The starting design is a 91-residue minibinder with three helices, and modelling finds no settled way for it to sit on its target, an AraC effector-binding domain-containing protein from Eubacteriales. Every structure and outcome here is computed, and none is measured.

Target: MEIKLVNRDEITIGGNVVETSLDTCEKDLNELWNNFRYKSFDTVNLESNNGLYGLMWYTQDHRYCYLLGKEIRAKGENLDSLIIKKVPAARYAVVSVPKDMSIVQAWTLFFENVLPKNGYIPDSEHGLYFEYYDNEGYKTCELWTPVIEKKC

Starting design: MRNIFGNWILFYIAALLYAMANLESELEGYDDEDFEELKEEFREVKERLKEIREKREGIDEDDEEYEEVREELRKVREDLAEIWDKVDALR

Here is the predicted structure of the unmutated complex.
């Protein structure tokens, strides 16, 4: 996987969230994706490249959160039943997931091999990383994580 | 991307790797003697996760072995949380 570095401004994501665990993650995440509805965002974004975001972070008590949603660009947009999460302005490392690789294998390779091989570690001050899926049927996926240079 | 949810244990491993990288970065910011024991505890947890991942690579979807890996991962998460709590208490 080839790394790209991107400085990005803060964005606001609206969607549905689940707090999950090792015991329930298969059920929780399957339900989240099966229940996702694109039509609730039909006037939220006017840009051609508005894809689907899978936001991931850990709580202070170390439980895993996943939010499936889309970018909200205008104040006062239709926000009924959406959870709002801000993705911080940061320097991100970005990779494209190969077609023959599962996204889970891609995340593992990204954190364990690709980042350290290129001299980066996750930025501990920005504890949110995400998947980005294209708006043409979710055929392509990018992995985004905030990074800093490794001190070694 | 139909198989992105086919193996949620691998997904949880990736989340733990991210959590470990953040804790490692935090621990590197401390030179204090009080943090040396925590750094050793962290190193041991890091090695255990590596062993669990190697074990997982040899497992097909056998429910018995799958549950063993899940329990080992739960213990890794608990140990990481404990290290974080100790870091919070010391700083």
């Amino acid at each position: 996987m080839e790394i790209k570095l991107v400085n990005r401004d803060e964005i606001t994501i609206g969607g549905n969230v689940v707090e999950t665990s090792l015991d329930t993650c298969e059920k929780d995440l399957n339900e989240l994706w099966n229940n996702f509805r694109y039509k609730s965002f039909d006037t939220v974004n006017l840009e051609s490249n508005n894809g689907l975001y899978g936001l991931m972070w850990y709580t202070q008590d170390h439980r895993y959160c996943y939010l499936l949603g889309k970018e909200i660009r205008a104040k006062g947009e239709n926000l009924d039943s959406l959870i709002i999460k801000k993705v911080p302005a940061a320097r991100y490392a970005v990779v494209s997931v190969p077609k023959d690789m599962s996204i889970v294998q891609a995340w593992t390779l990204f954190f364990e091999n690709v980042l350290p091989k290129n001299g980066y570690i996750p930025d501990s001050e920005h504890g949110l990383y995400f998947e980005y899926y294209d708006n043409e049927g979710y055929k392509t996926c990018e992995l985004w994580t905030p990074v800093i240079e490794k001190k070694c | 991307m139909r198989n992105i949810f086919g193996n949620w244990i691998l997904f949880y491993i990736a989340a733990l790797l991210y959590a470990m990288a953040n804790l490692e970065s935090e621990l590197e910011g401390y030179d204090d003697e009080d943090f040396e024991e925590l750094k050793e505890e962290f190193r041991e947890v890091k090695e255990r996760l590596k062993e669990i991942r190697e074990k997982r690579e040899g497992i097909d979807e056998d429910d018995e072995e799958y549950e063993e890996v899940r329990e080992e991962l739960r213990k890794v998460r608990e140990d990481l949380a404990e290290i974080w709590d100790k870091v919070d208490a010391l700083r």

Mutations are always in the binder. Each variant is made from the running best, initially the starting design, and compared with it.

Is predicted binding lost with Phe11Gly/Leu16Phe/Tyr66Asn? Positions 11 and 16 lie in helix 1 and position 66 in helix 3, all without defined contacts.

Prediction: No, it is roughly preserved, and the starting design stays. Phe16 meets target Tyr58, Asn66 grazes target Glu26, and Gly11 finds no lasting partner.

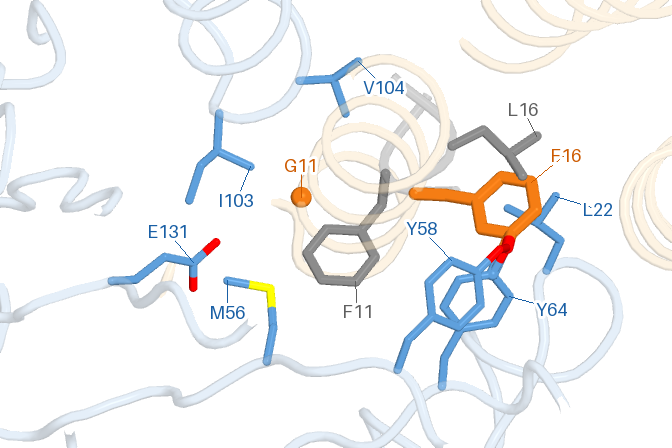
Phe11Gly and Leu16Phe near target Tyr58, Tyr64 and Val104, with old side chains gray, new ones orange and target residues blue. The close-ups each come from a single predicted structure, whose polar contacts are dashed; the discussion ignores those that don't recur across predictions.

Does Met1Leu/Tyr12Ser, at the N-terminus and in helix 1, reduce the binder's computed affinity?

Prediction: Yes, it reduces it. The binder remains unplaced, so contacts offer no explanation.

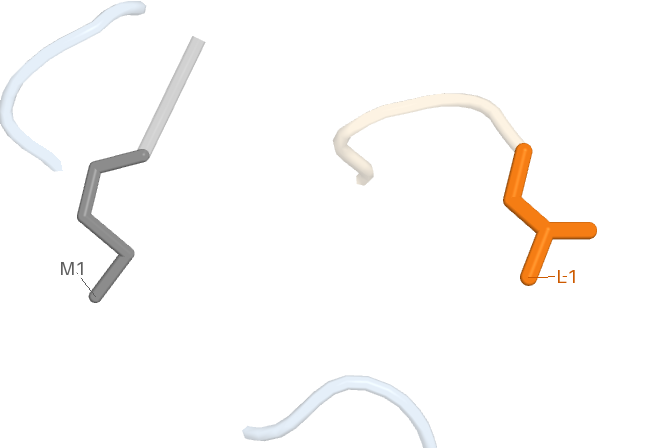
Met1Leu, with the old binder laid onto the new pose and no target residue close enough to draw.

Is Tyr18Glu/Ala81Gln, in helices 1 and 3, modelled to bind less or more avidly than the running best?

Prediction: Less avidly. No reliable pose emerges, though trading an aromatic ring for a charge may remove useful nonpolar surface.

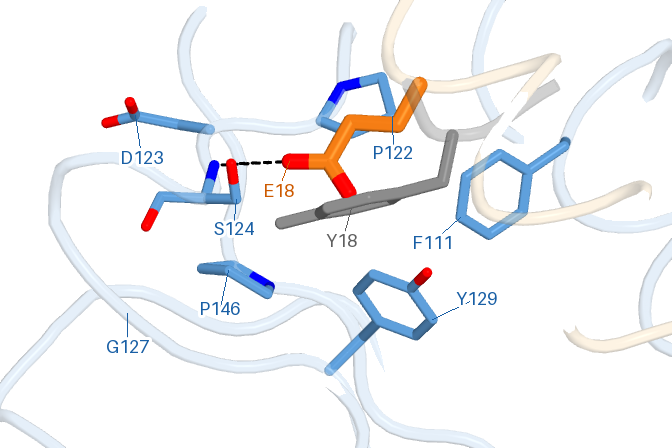
Tyr18Glu near target Phe111, Pro122 and Tyr129.

Is Ala15Ile/Leu17Pro/Arg70Ala/Ala81Val, again in helices 1 and 3, a weaker or stronger predicted partner?

Prediction: Weaker, it appears, and still without a clear pose. Proline lacks the backbone NH that a helix needs, so it may disrupt helix 1.

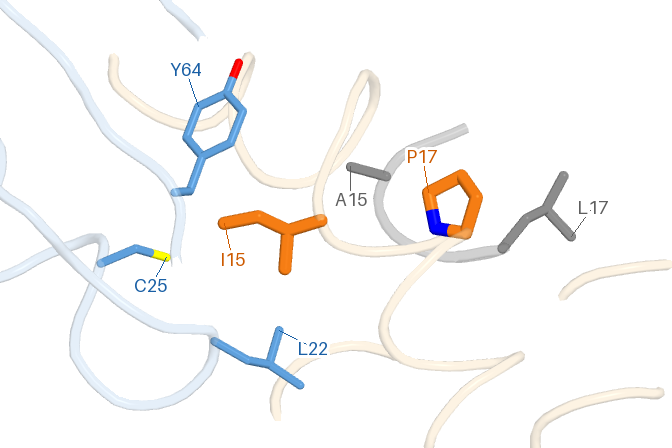
Ala15Ile and Leu17Pro near target Leu22, Cys25 and Tyr64, with the old binder laid onto the new pose.

Suppose Asn7Met/Leu10Phe/Ala21Lys/Arg53His were present, spanning the N-terminal loop and helices 1 and 2. Would the modelled binder become poorer?

Prediction: Yes, poorer. Its placement stays uncertain, and the cause is unclear.

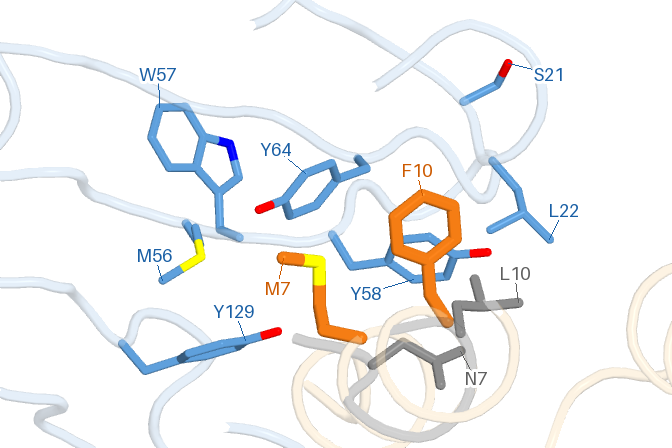
Leu10Phe and Asn7Met near target Met56, Tyr58 and Tyr64, with the old binder laid onto the new pose.

Is predicted binding lost with Met1Tyr/Phe11Trp/Ser25Arg/Ala81Ser, at the N-terminus and in helices 1 and 3?

Prediction: No, it is about the same. The binder still does not settle, and these mutations are set aside.

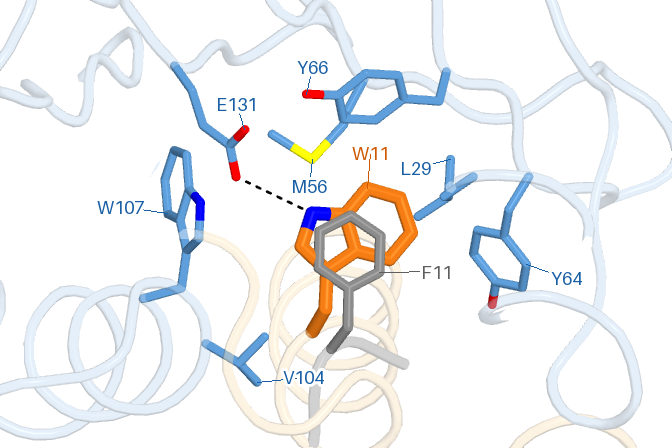
Phe11Trp near target Leu29, Tyr64 and Val104.

Does Trp8Phe/Leu10Met/Tyr18Gly/Arg53Lys, in helices 1 and 2, reduce computed affinity?

Prediction: Yes, it reduces it, so the starting design remains the running best. There is no pose to interpret, but glycine removes a ring and tends to loosen helices.

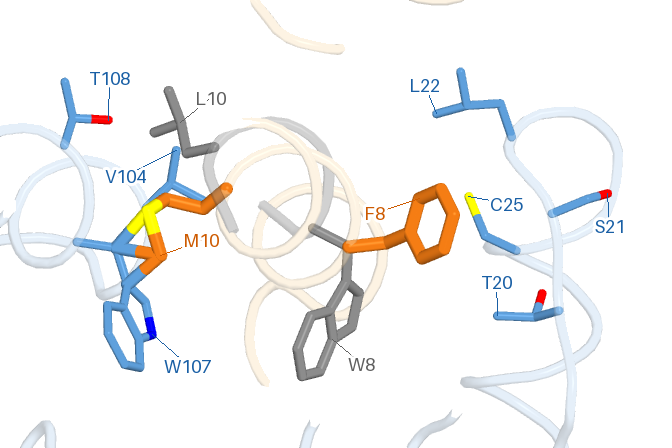
Trp8Phe and Leu10Met near target Leu22, Cys25 and Val104, with the old binder laid onto the new pose.

Is Trp8Phe/Phe11Trp/Glu37Lys/Arg53Lys, also in helices 1 and 2, modelled to bind less or more avidly?

Prediction: More avidly, and it becomes the running best. The binder now has a defined pose. Phe8 lies against target Cys25, Glu26, Leu29 and Asn30, while Trp11 covers target Thr20, Cys25, Leu29, Tyr64 and Val104. Lys53 forms a salt bridge with target Glu112, and Lys37 has no stable contact. The rings plausibly anchor helix 1 on a largely nonpolar patch. Yet Phe8, Trp11 and Lys53 all appeared earlier without an overall gain, so their surroundings seem to matter.

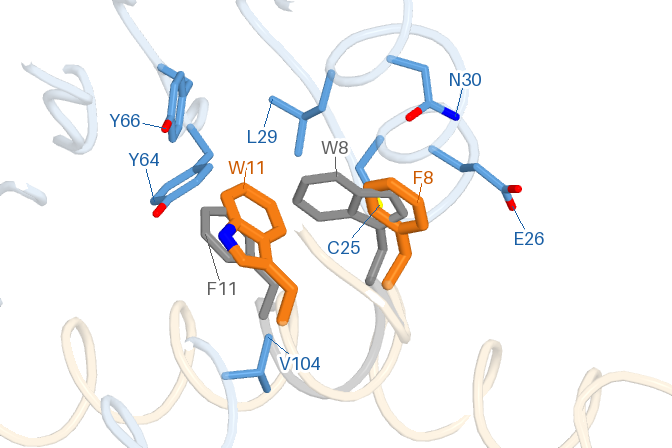
Phe11Trp and Trp8Phe near target Cys25, Leu29, Tyr64 and Val104.

Is Ala15Val/Lys53Asn/Arg70Ile a weaker or stronger predicted partner? Ala15 touches target Tyr64, and its backbone hydrogen-bonds to target Tyr58. Lys53 pairs with target Glu112, and Arg70 hydrogen-bonds to the backbone of target Leu22.

Prediction: Much weaker, it appears, and the defined pose is gone. Asparagine cannot keep the salt bridge, nor isoleucine the side-chain hydrogen bond. Branched valine may also crowd the target's tyrosines.

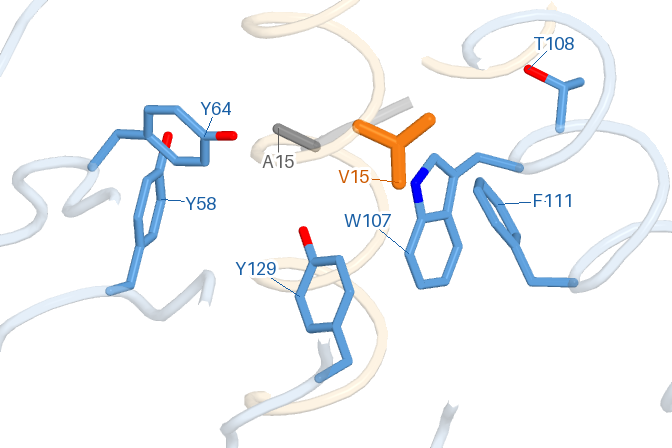
Ala15Val near target Tyr58, Tyr64 and Trp107.

Suppose Leu17Lys/Leu73Val were present. Would the modelled binder become poorer? Leu17 rests against target Thr108, Phe111 and Glu112, and Leu73, in helix 3, against target Leu22.

Prediction: Yes, poorer. Lys17 gains a salt bridge to target Glu112 but leaves Thr108 and Phe111, while Val73 keeps its partner. Hydrogen bonds to target Ser124 and His62 disappear elsewhere. The new charge pair probably cannot repay these losses.

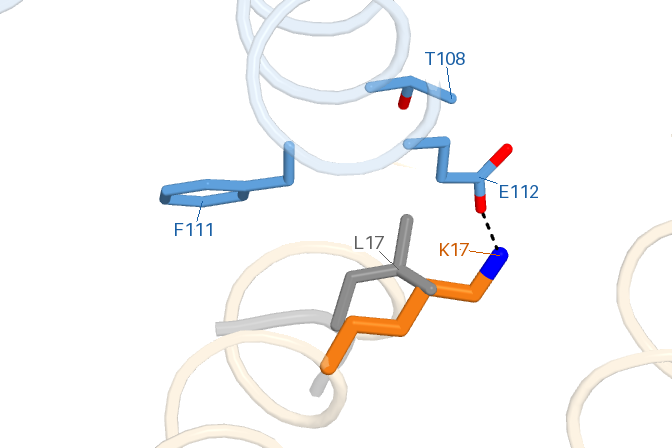
Leu17Lys near target Thr108, Phe111 and Glu112.

Is predicted binding lost with Ile4Pro/Ala19Ser? Ile4, in the N-terminal loop, touches target Trp33 and Tyr133. Ala19, in helix 1, touches target Tyr58.

Prediction: No, there is a large gain, and both mutations are carried forward. Pro4 keeps the aromatic partners and adds target Ile103, while Ser19 stays against Tyr58. Binder Met1 gains backbone-to-backbone hydrogen bonds with target Trp33 and Asn34. Proline may stiffen the loop into a shape that fits, though its effect is not isolated.

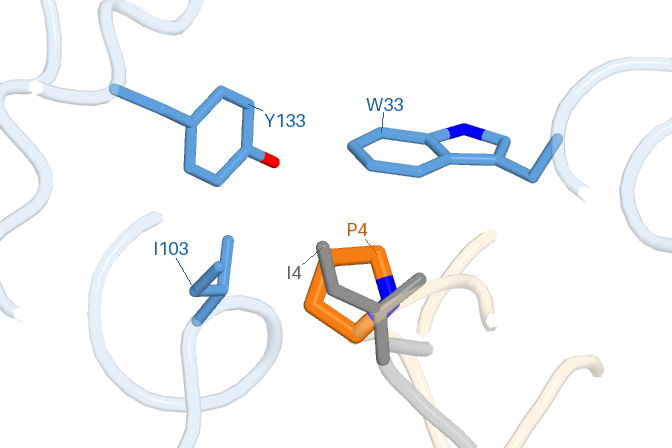
Ile4Pro near target Trp33, Ile103 and Tyr133.

Does Asn3Ser/Gly58Ala/Arg77His reduce computed affinity? Asn3 hydrogen-bonds to target Asn30 and touches target Trp33. Binder Gly58, in helix 2, has no regular partner, and Arg77, in helix 3, hydrogen-bonds to the backbone of target His62.

Prediction: No, it raises it, giving a new running best. Ser3 keeps the old contacts, reaches target Leu29 and adds a backbone hydrogen bond to Asn30. His77 preserves the bond to His62, and binder Tyr18 gains bonds to the backbone of target His126 and Leu128. The smaller serine may let the loop sit closer, while Ala58, still off the interface, may steady its helix.

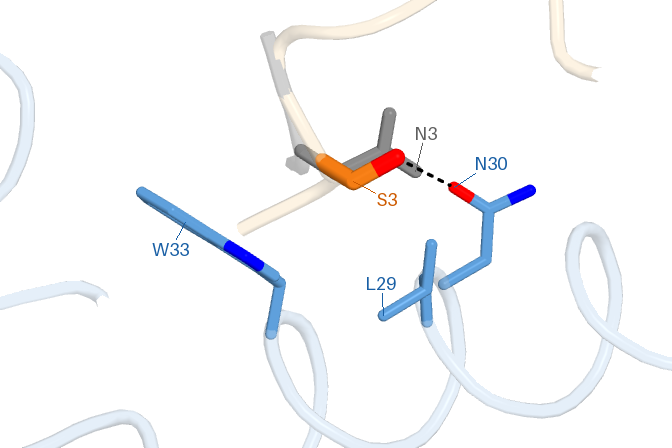
Asn3Ser near target Leu29, Asn30 and Trp33.

Is Pro4Glu/Tyr18Val modelled to bind less or more avidly? Pro4 nestles among target Trp33, Ile103 and Tyr133. Tyr18 touches target Phe111, Gly127 and Tyr129, besides bonding to the backbone of His126 and Leu128.

Prediction: Far less avidly, and the pose moves. Glu4 only brushes Ile103. Val18 contacts target Met56, Trp107, Phe111 and Tyr129 but loses the hydrogen bonds, and the N-terminal loop loses bonds to target Asn30 and Asn34. A charge probably suits proline's nonpolar niche poorly, and valine lacks tyrosine's reach and hydroxyl.

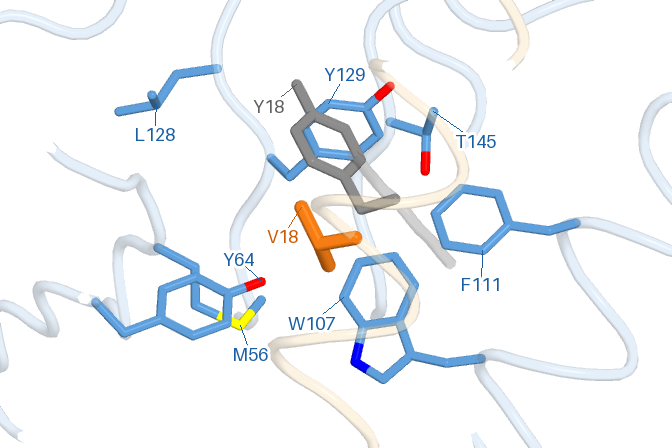
Tyr18Val near target Met56, Trp107, Phe111 and Tyr129.

Is Ser3Met/Trp11Met/Ser19Val/Ser25Val a weaker or stronger predicted partner? Ser3 bonds to target Asn30, and Trp11 covers the patch around target Leu29. Ser19 and Ser25, in helix 1, touch target Tyr58 and Ile121 respectively.

Prediction: Much weaker, it appears. Met3 loses the bonds to Asn30, Met11 no longer reaches target Thr20, and the valines merely keep the serines' partners. Added nonpolar groups seem unable to replace hydrogen bonds and a broad, rigid ring.

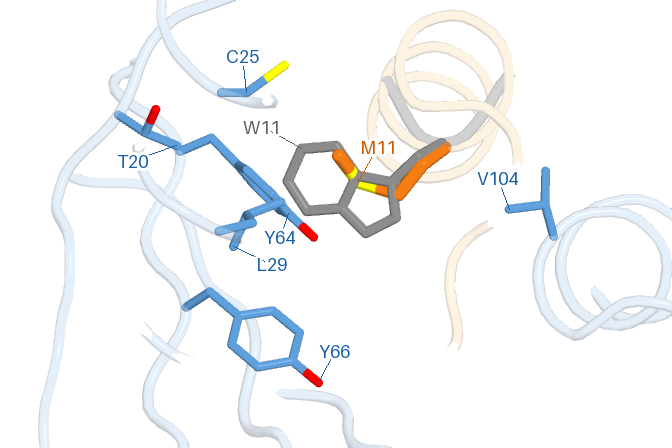
Trp11Met near target Thr20, Cys25, Leu29 and Val104.

Suppose Ala21Leu/Glu61Arg were present. Would the modelled binder become poorer? Ala21, in helix 1, touches target Pro122. Glu61, in the loop before helix 3, has no consistent contact.

Prediction: No, better, and this variant becomes the running best. Leu21 spans target Phe111 and Pro122, and Arg61 forms a salt bridge with target Glu26. Fuller nonpolar contact and complementary charge could both help, although binder Tyr18 loses its bond to target Leu128.

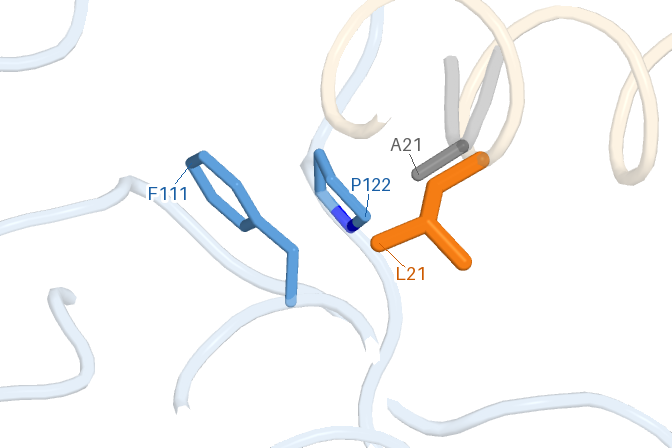
Ala21Leu near target Phe111 and Pro122.

Is predicted binding lost with Arg2Ser/Tyr18Gly? Arg2 skims target Asn30 and Trp33. Tyr18 contacts target Tyr58, Phe111, Pro122, Tyr129 and Thr145, and bonds to the backbone of His126.

Prediction: Yes, binding declines. Ser2 gains a backbone hydrogen bond to target Asn34, but Gly18 scarcely reaches Phe111 and Tyr129, and binder Leu10 loses contacts too. The emptied pocket is the likely cause. Every variant replacing Tyr18 fares worse, though each carries other mutations.

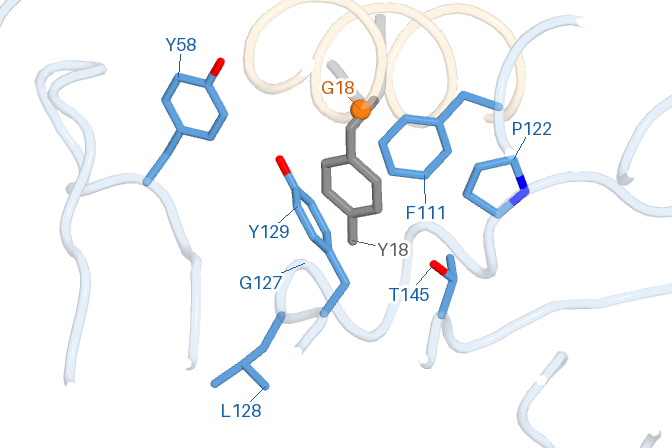
Tyr18Gly near target Tyr58, Phe111, Pro122 and Tyr129.

The best design overall is the Ala21Leu/Glu61Arg variant, which also inherits Trp8Phe/Phe11Trp/Glu37Lys/Arg53Lys, Ile4Pro/Ala19Ser and Asn3Ser/Gly58Ala/Arg77His. It is predicted to bind far better than the start, with a confidently modelled interface.

Final design: MRSPFGNFILWYIAALLYSMLNLESELEGYDDEDFEKLKEEFREVKERLKEIKEKREAIDRDDEEYEEVREELRKVHEDLAEIWDKVDALR

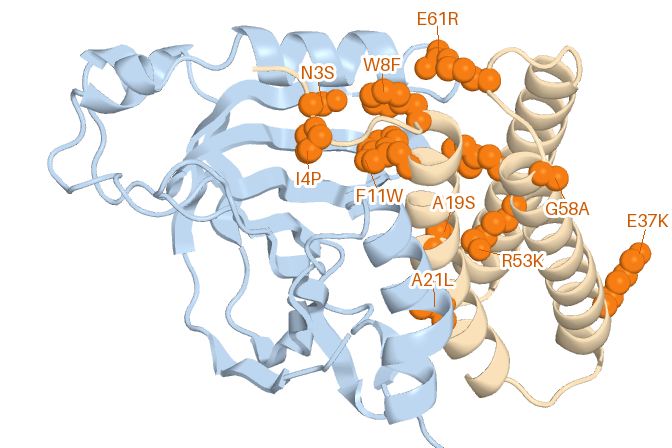
The whole final complex, with the target pale blue, the binder pale orange and side chains that differ from the start as orange spheres.

The predictions favor an interface built on helix 1, though mutations always come in groups and individual roles are inferred. Aromatic Phe8 and Trp11 cover the patch around target Cys25 and Leu29. Tyr18 fills the pocket by target Phe111 and Tyr129 and bonds to the backbone of His126, with nonpolar Leu17 and Leu21 alongside. Small residues at 15 and 19 fit against the target's tyrosines.

In the N-terminal loop, the predictions favor a small hydrogen-bonding residue at 3 for target Asn30, and proline at 4 against target Trp33, Ile103 and Tyr133. Around the edge, positive side chains at 53, 61 and 74 pair with target Glu112, Glu26 and Asp23, while helix 3 meets target Leu22 and His62.

They argue against removing the rings at 11 and 18, placing charge at 4, 17 or 21, putting branched side chains at 15 or proline within helix 1, and giving up the polar contacts at 3 and 53.